Biochemist: The target is a BLUF domain-containing protein from Hymenobacter.

Target sequence: MLGKAMFYQLIYVSVAFAPFTNPELHALAAQARAHNSQRHITGILFYGEGYFAQVLEGAQEEVESLYASIKRDTRHHHVTLVVRGTRPRREFPHWSMACRQLTYPAFAQLVKCLPETAHEVKTATGSHSLGARIAPYVEQGVRL

Starting binder: EEEEEEEKKEKMKKILKVMYLGHKERAKRTGTDLELLKKISADDLEPLDVPTDDPGAFIYKNDGKTYSLSKNNLVELPPQ

Predicted complex (target, then binder):
């Protein structure tokens, strides 16, 4: 008998069609929080000088539906899946969508530390968890 | 294991392609690096995991040559 819920985690990177202004970033963050809260999707969105990286967590059907909409959004392009998988618990259970603005070097280091395999999504814990690995970028990033 | 290593390499290729294409778009808007960009194919980028002084740099090979990509700088590195 399987008694535990499984959560889908999906991570993508993309290129903004044009640089976002600070007001545009705040508006995007507010929109993301409102939408994700209603669908019980949690995660974090990073913007780094013309690039996005986002972690989405939730029911598989909800995350995949959102990702399809994200791929159609004309405000960015080259939307590229980094990894997806399932895990027994959310990494970011308290955030409908945290949003952070990074410098380019910080963003580049962030994307280098993202999970590289579905196995890591499924099994990473403790200091190797996604949350632990990206925490420095969450802390140094400008809250949106 | 070797399967996990290949998966990591493929993931890094995807990330490198995104970062390169973003640089290409910025270079077109600013008129920088245009001659070098004409010589590089986004489908042939092979990431190298080598030390660098610039934590934001991506080091990679294309057509036997080595490059360093940073925010607004794409440079061909000397052969080594």
């Amino acid at each position: 008998m399987l008694g535990k819920a499984m959560f889908y985690q999906l991570i993508y990177v993309s290129v903004a069609f044009a640089p976002f202004t600070n007001p545009e970033l705040h508006a995007l963050a507010a929109q993301a929080r409102a939408h994700n809260s209603q669908r019980h999707i949690t995660g974090i969105l990073f913007y780094g000088e013309g690039y996005f990286a986002q972690v989405l967590e939730g029911a598989q059907e909800e995350v995949e539906s959102l990702y399809a909409s994200i791929k159609r959004d004309t405000r960015h392009h080259h939307v590229t899946l980094v990894v997806r998988g399932t895990r027994p618990r959310r990494e970011f259970p308290h955030w409908s969508m945290a949003c952070r603005q990074l410098t380019y070097p910080a963003f580049a280091q962030l994307v280098k530390c993202l999970p590289e395999t579905a196995h890591e999504v499924k099994t990473a814990t403790g200091s190797h968890s996604l949350g632990a690995r990206i925490a420095p970028y969450v802390e140094q990033g400008v809250r949106l | 294991e070797e399967e996990e290593e290949e998966e990591k390499k493929e993931k890094m290729k995807k990330i490198l392609k995104v970062m390169y294409l973003g640089h290409k778009e910025r270079a077109k808007r600013t008129g920088t690096d245009l001659e070098l960009l004409k010589k590089i194919s986004a489908d042939d980028l092979e990431p190298l995991d080598v030390p660098t002084d610039d934590p934001g740099a991506f080091i990679y090979k294309n057509d036997g040559k080595t490059y360093s990509l940073s925010k607004n700088n794409l440079v061909e590195l000397p052969p080594q």

Structural biologist: Every structure and binding effect we discuss is computed, not measured.

Biochemist: What happens on swapping binder lysine 71 to glutamate?

Structural biologist: Predicted affinity decreases. This loop lysine forms a salt bridge with target Glu49 and rests against target Tyr104. Glutamate keeps only the Tyr104 contact, probably because like charges repel. A new contact between binder Arg29 and target Pro19 does not compensate.

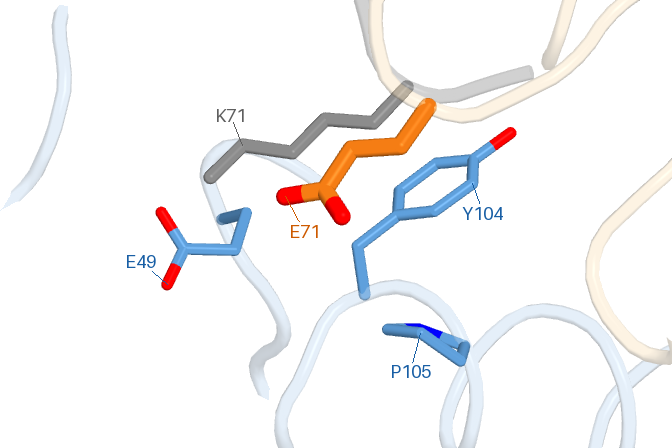
Lysine 71 to glutamate, with the old side chain gray, the new one orange, and target Glu49, Tyr104 and Pro105 blue. Each close-up shows one of several predicted models, with close polar atoms joined by dashes; a bond that most other predictions lack is treated as absent in the text.

Biochemist: And methionine 19 to tyrosine, in the binder's first helix?

Structural biologist: That is predicted to be severely damaging. Methionine nestles among target Tyr51, Tyr104 and Phe107, and its backbone hydrogen-bonds to Tyr51. With tyrosine, no reliable complex emerges. This aromatic cluster may need a flexible, nonpolar partner.

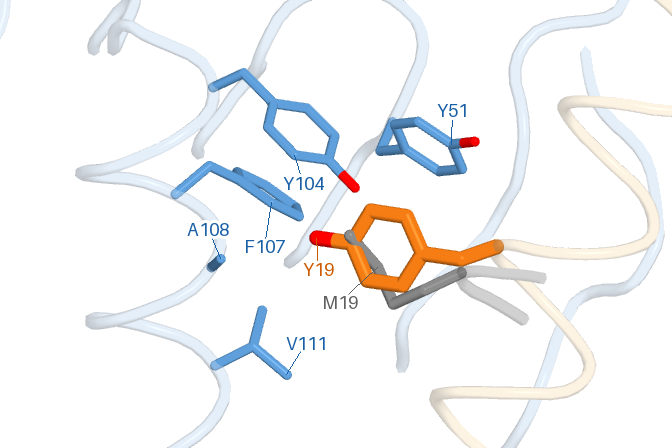
Methionine 19 to tyrosine, beside target Tyr51, Tyr104 and Phe107.

Biochemist: What about isoleucine 15 to tryptophan, one turn earlier?

Structural biologist: The design is far less likely to bind, by the model. Isoleucine makes a hydrophobic contact with target Val111. Tryptophan may be too bulky there, though the binder's placement is too uncertain to tell.

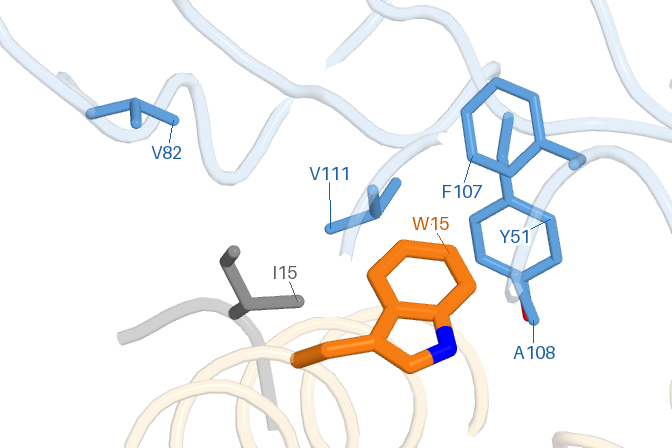
Isoleucine 15 to tryptophan, with target Val82, Phe107 and Val111.

Biochemist: How does binder glycine 22 to tryptophan fare?

Structural biologist: Predicted affinity decreases sharply, with no dependable bound structure. Glycine only grazes target Val15 and Tyr51, but the helix may pass too close to them to admit a large ring.

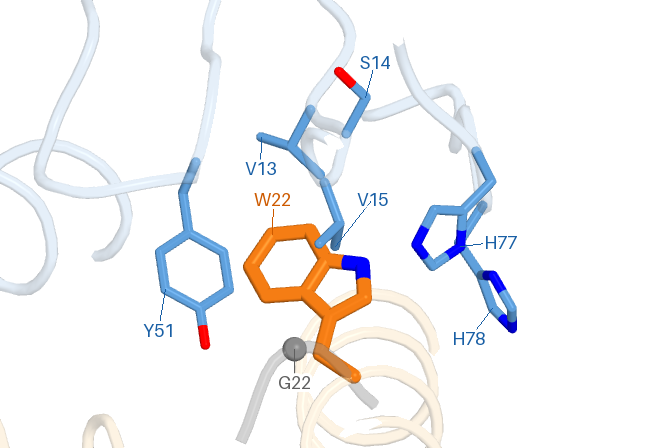
Glycine 22 to tryptophan, near target Val15, Tyr51 and His78.

Biochemist: The next step pairs binder glutamate 7 to leucine with arginine 26 to valine.

Structural biologist: Together they are predicted to be very damaging. Glutamate lies against target Thr117 and hydrogen-bonds to the backbone of target Ala118, while arginine, farther along the helix, hydrogen-bonds to target Tyr51. Nonpolar side chains cannot make those bonds, but the new complex is uncertain and neither swap can be blamed alone.

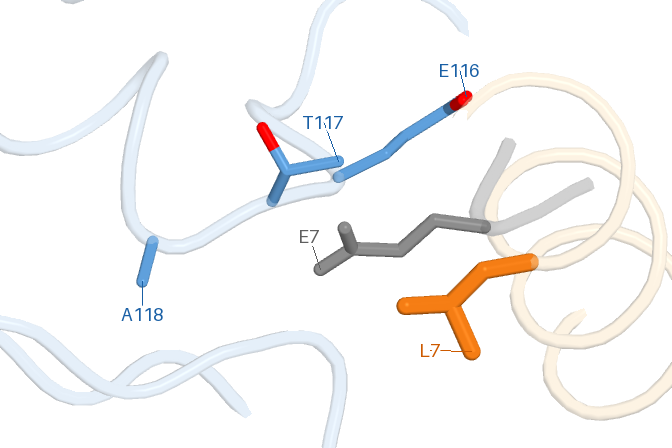
Glutamate 7 to leucine, with target Thr117 and Ala118.

Biochemist: And binder lysine 14 to tyrosine?

Structural biologist: By the model, binding becomes much less likely. Lysine reaches from the helix to target Thr80, and the tyrosine version cannot be placed reliably. That modest contact doesn't explain so large a loss.

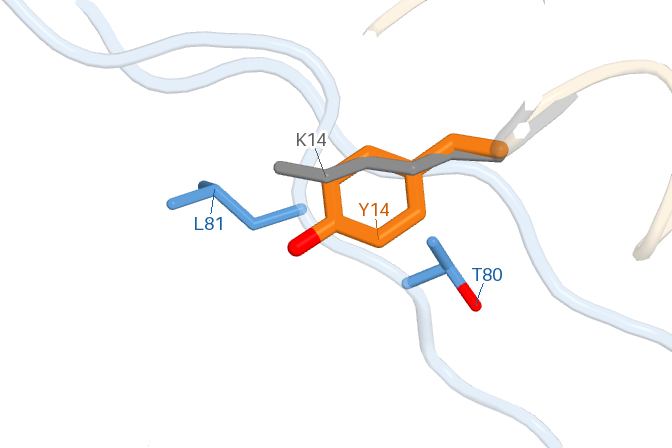
Lysine 14 to tyrosine, beside target Thr80 and Leu81.

Biochemist: What does binder valine 18 to alanine do?

Structural biologist: It decreases predicted affinity. Valine fits against Val13, Ser14 and Thr80 on the target's strands, a surface that alanine, apparently too short, only skims. Binder Ile15 gains target Val82, but other contacts go, including binder Lys14 with target Thr80.

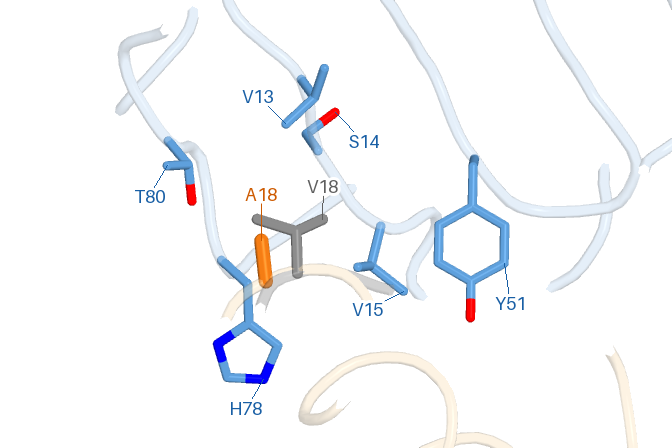
Valine 18 to alanine, with target Val13, Ser14 and Thr80.

Biochemist: And binder isoleucine 15 to phenylalanine?

Structural biologist: The swap is predicted to be highly damaging. The contact with target Val111 gives way to an uncertain complex, as with tryptophan, suggesting that rings fit poorly here.

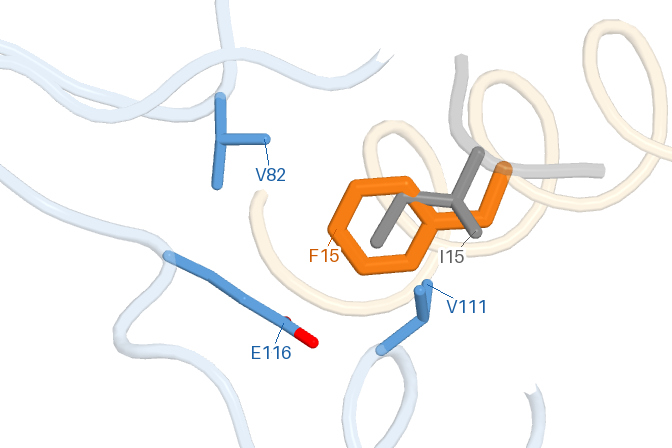
Isoleucine 15 to phenylalanine, near target Val82 and Val111.

Biochemist: On the binder's first strand, what about phenylalanine 58 to glutamine?

Structural biologist: Predicted affinity decreases steeply, and no convincing arrangement remains. The ring covers Ala108 and Lys112 on a target helix. Polar glutamine is probably a poor substitute against their hydrocarbon portions.

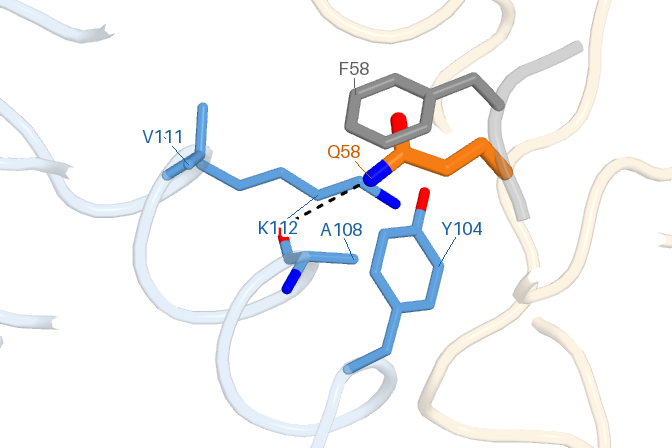
Phenylalanine 58 to glutamine, with target Ala108, Val111 and Lys112.

Biochemist: Next come binder lysine 11 to glutamine and methionine 19 to glutamate, together.

Structural biologist: This design is far less likely to bind, by the model, and its position is unresolved. In the first helix, lysine touches target Val82, Leu114 and Glu116 and hydrogen-bonds to the Leu114 backbone. Replacing methionine may bury a charge among the target's aromatic rings, but this step cannot separate the swaps.

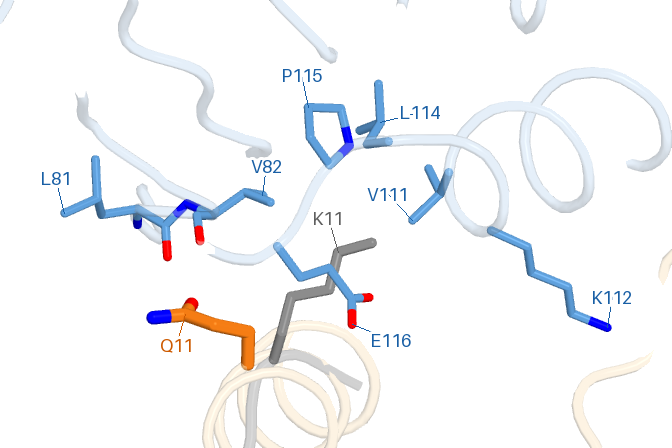
Lysine 11 to glutamine, beside target Val82, Leu114 and Glu116.

Biochemist: And binder lysine 11 to alanine?

Structural biologist: Predicted affinity increases, making this the current lead. Alanine trades the lysine's contacts for one with target Pro115. Binder Lys8 shifts from target Glu116 to Pro115 and Thr117 and gains a salt bridge with target Glu120, while binder Glu25 loses target His77. A small side chain may let the target's Pro115 loop settle against the helix.

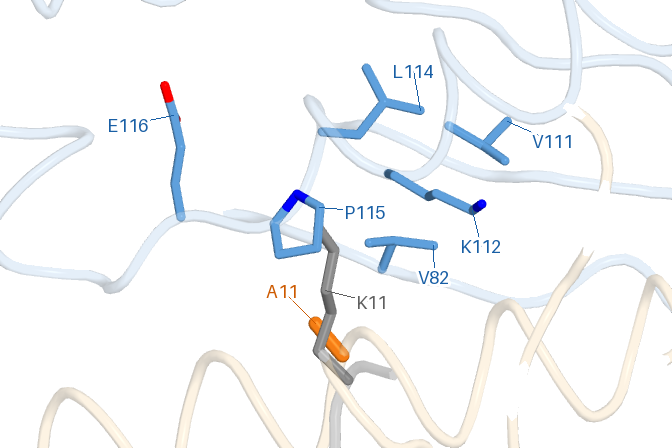
Lysine 11 to alanine, with target Leu114, Pro115 and Glu116.

Biochemist: How does isoleucine 15 to phenylalanine fare in this lead?

Structural biologist: Again it is predicted to be severely damaging. Isoleucine now meets target Val82, Val111 and Pro115. Phenylalanine keeps both valines and reaches target Val13 and Leu114, but Pro115 loses touch with binder positions 8, 11 and 15, and the salt bridge to target Glu120 goes. Despite some new contacts elsewhere, the ring seems to displace that loop.

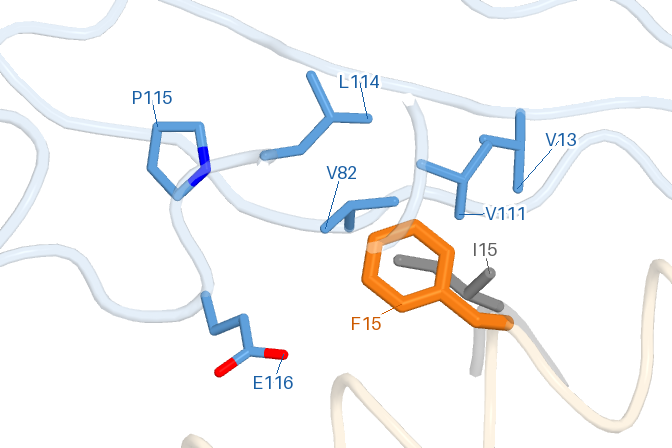
Isoleucine 15 to phenylalanine, among target Val13, Val82, Val111 and Leu114.

Biochemist: What about binder glycine 56 to isoleucine with phenylalanine 58 to threonine?

Structural biologist: Predicted affinity decreases greatly, leaving no trustworthy complex. The loop glycine brushes target Tyr104, Pro105 and Ala108, and the ring covers target Ala108, Val111 and Lys112. Crowding in the loop, lost hydrophobic cover, or both could be responsible.

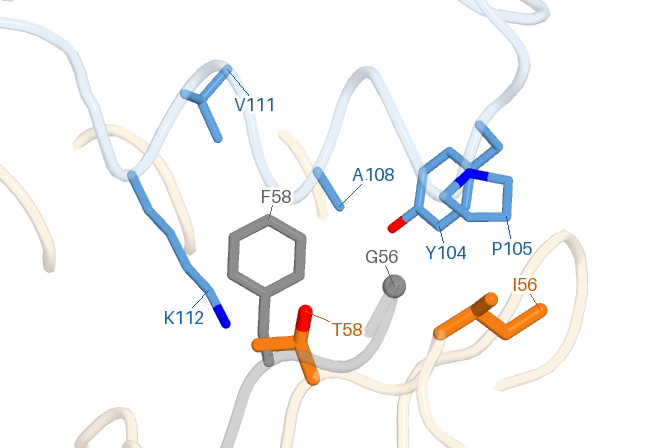
Glycine 56 to isoleucine and phenylalanine 58 to threonine, with target Tyr104, Ala108 and Lys112.

Biochemist: And binder valine 50 to isoleucine with aspartate 63 to asparagine?

Structural biologist: The pair is predicted to be advantageous, and both join the current lead. Neither loop position holds a steady contact with the target, before or after. Elsewhere, binder Arg26 leans on target Tyr51 and regains its hydrogen bond, and binder Lys71 again rests against target Glu49, so the effect is presumably indirect.

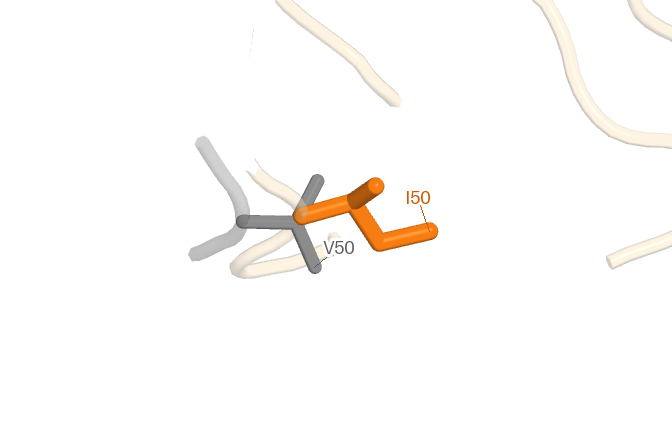
Valine 50 to isoleucine, with no target residue close enough to draw.

Biochemist: What comes of binder methionine 19 to arginine?

Structural biologist: The model makes binding far less likely and finds no reliable placement. Arginine is flexible too, but its charge probably suits target Tyr51, Tyr104 and Phe107 less well than methionine's slim, nonpolar chain.

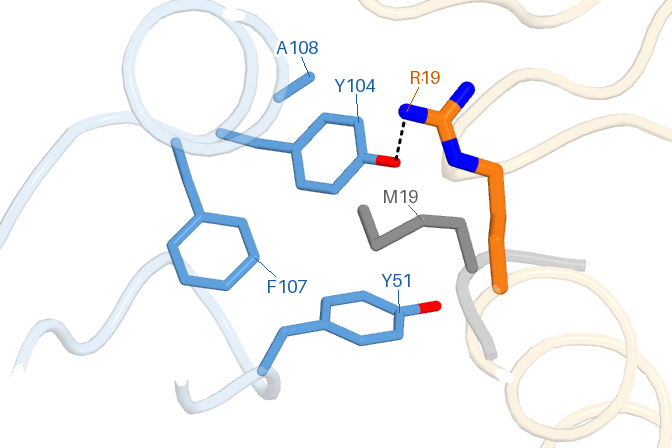
Methionine 19 to arginine, near target Tyr51, Tyr104 and Phe107.

Biochemist: And tyrosine 60 to phenylalanine, on the binder's first strand?

Structural biologist: Predicted affinity increases, so the current lead takes this swap. It removes a hydroxyl, but neither ring consistently touches the target, and the contacts don't explain the gain.

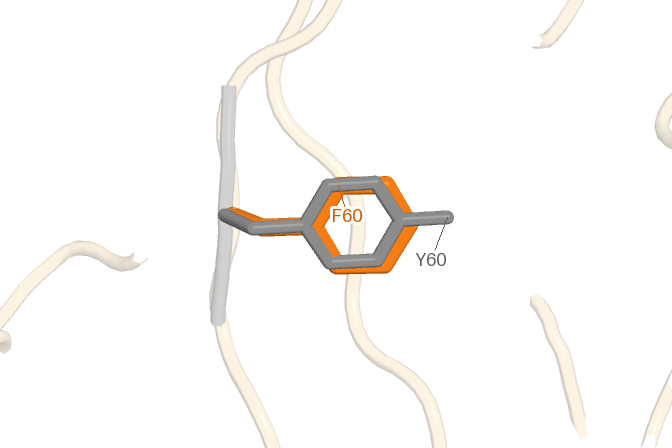
Tyrosine 60 to phenylalanine, with no target residue in drawing range.

Biochemist: How about binder valine 18 to tyrosine?

Structural biologist: That is predicted to be damaging. Tyrosine keeps target Val13 and Ser14, loses Thr80, adds Val15, Tyr51 and Phe107, and hydrogen-bonds to the target backbone at Ser14 and Phe52. Yet binder Met19, Lys8 and Lys71 lose packing against target Phe107, Pro115 and Glu49, respectively. The ring seems to gain contacts at the expense of the wider interface.

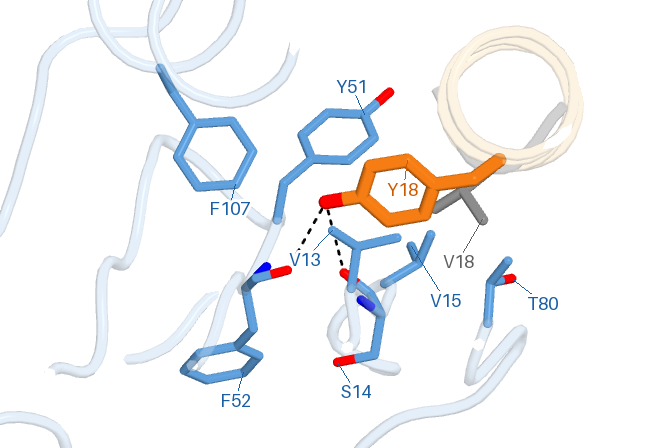
Valine 18 to tyrosine, with target Ser14, Tyr51, Phe52 and Phe107.

Biochemist: What happens with binder asparagine 63 to aspartate, restoring the original residue?

Structural biologist: It is predicted to be tolerated, with little change, and the current lead keeps asparagine. Neither residue steadily contacts the target. This suggests that binder Ile50 mattered more in the earlier pair.

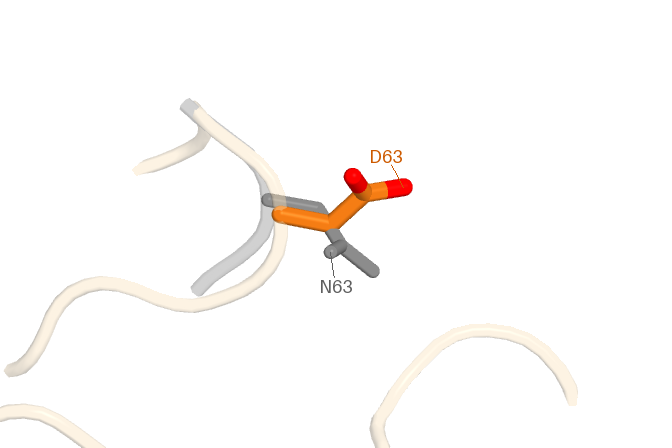
Asparagine 63 to aspartate, with no target residue near enough to show.

Biochemist: And binder proline 55 to valine?

Structural biologist: Predicted affinity is about the same, so proline stays. Both residues touch target Gln109 from a loop. Valine loses a backbone hydrogen bond to target Lys112, which therefore looks dispensable.

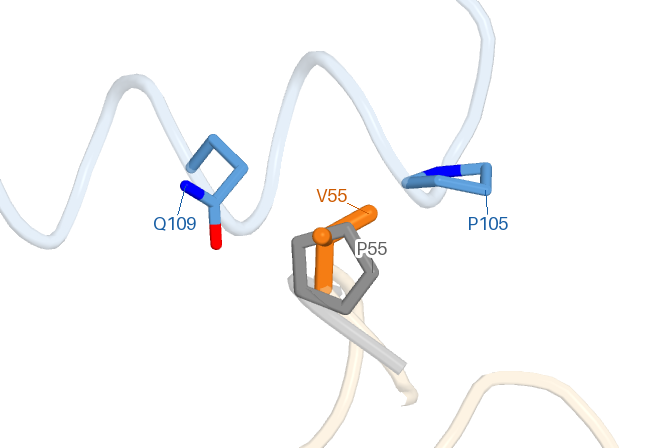
Proline 55 to valine, beside target Pro105 and Gln109.

Biochemist: Which design comes out best overall?

Structural biologist: The one carrying lysine 11 to alanine, valine 50 to isoleucine, tyrosine 60 to phenylalanine and aspartate 63 to asparagine. By the model, it is far more likely to bind than the start, and its interface is confidently predicted.

Final binder: EEEEEEEKKEAMKKILKVMYLGHKERAKRTGTDLELLKKISADDLEPLDIPTDDPGAFIFKNNGKTYSLSKNNLVELPPQ

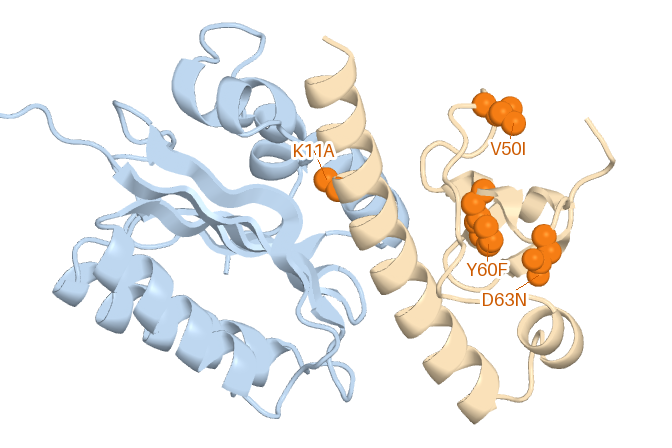
The whole final complex, with the target pale blue, the binder pale orange, and side chains that differ from the start as orange spheres.

Biochemist: So what does this target want from a binder?

Structural biologist: The predictions favor a helix with modestly sized nonpolar residues: binder Ala11 against target Pro115, Ile15 against target Val82 and Val111, Val18 on the target's strands, and Met19 among target Tyr51, Tyr104 and Phe107. They also favor keeping binder Gly22 small and the ring of binder Phe58 over target Ala108 and Lys112.

Around that core, they favor matched polar groups. Binder Lys8 and Lys71 pair with target Glu120 and Glu49, while binder Glu7 and Arg26 hydrogen-bond to target Ala118 and Tyr51. Away from the interface, they support binder Phe60 and probably Ile50.

They disfavor aromatic rings at binder positions 14, 15, 18, 19 and 22, charge at 19, an acid at 71, and shrinking Val18 or Phe58. In these models, a side chain that leaves its neighbors' contacts intact tends to do better than a larger one that reaches more of the target.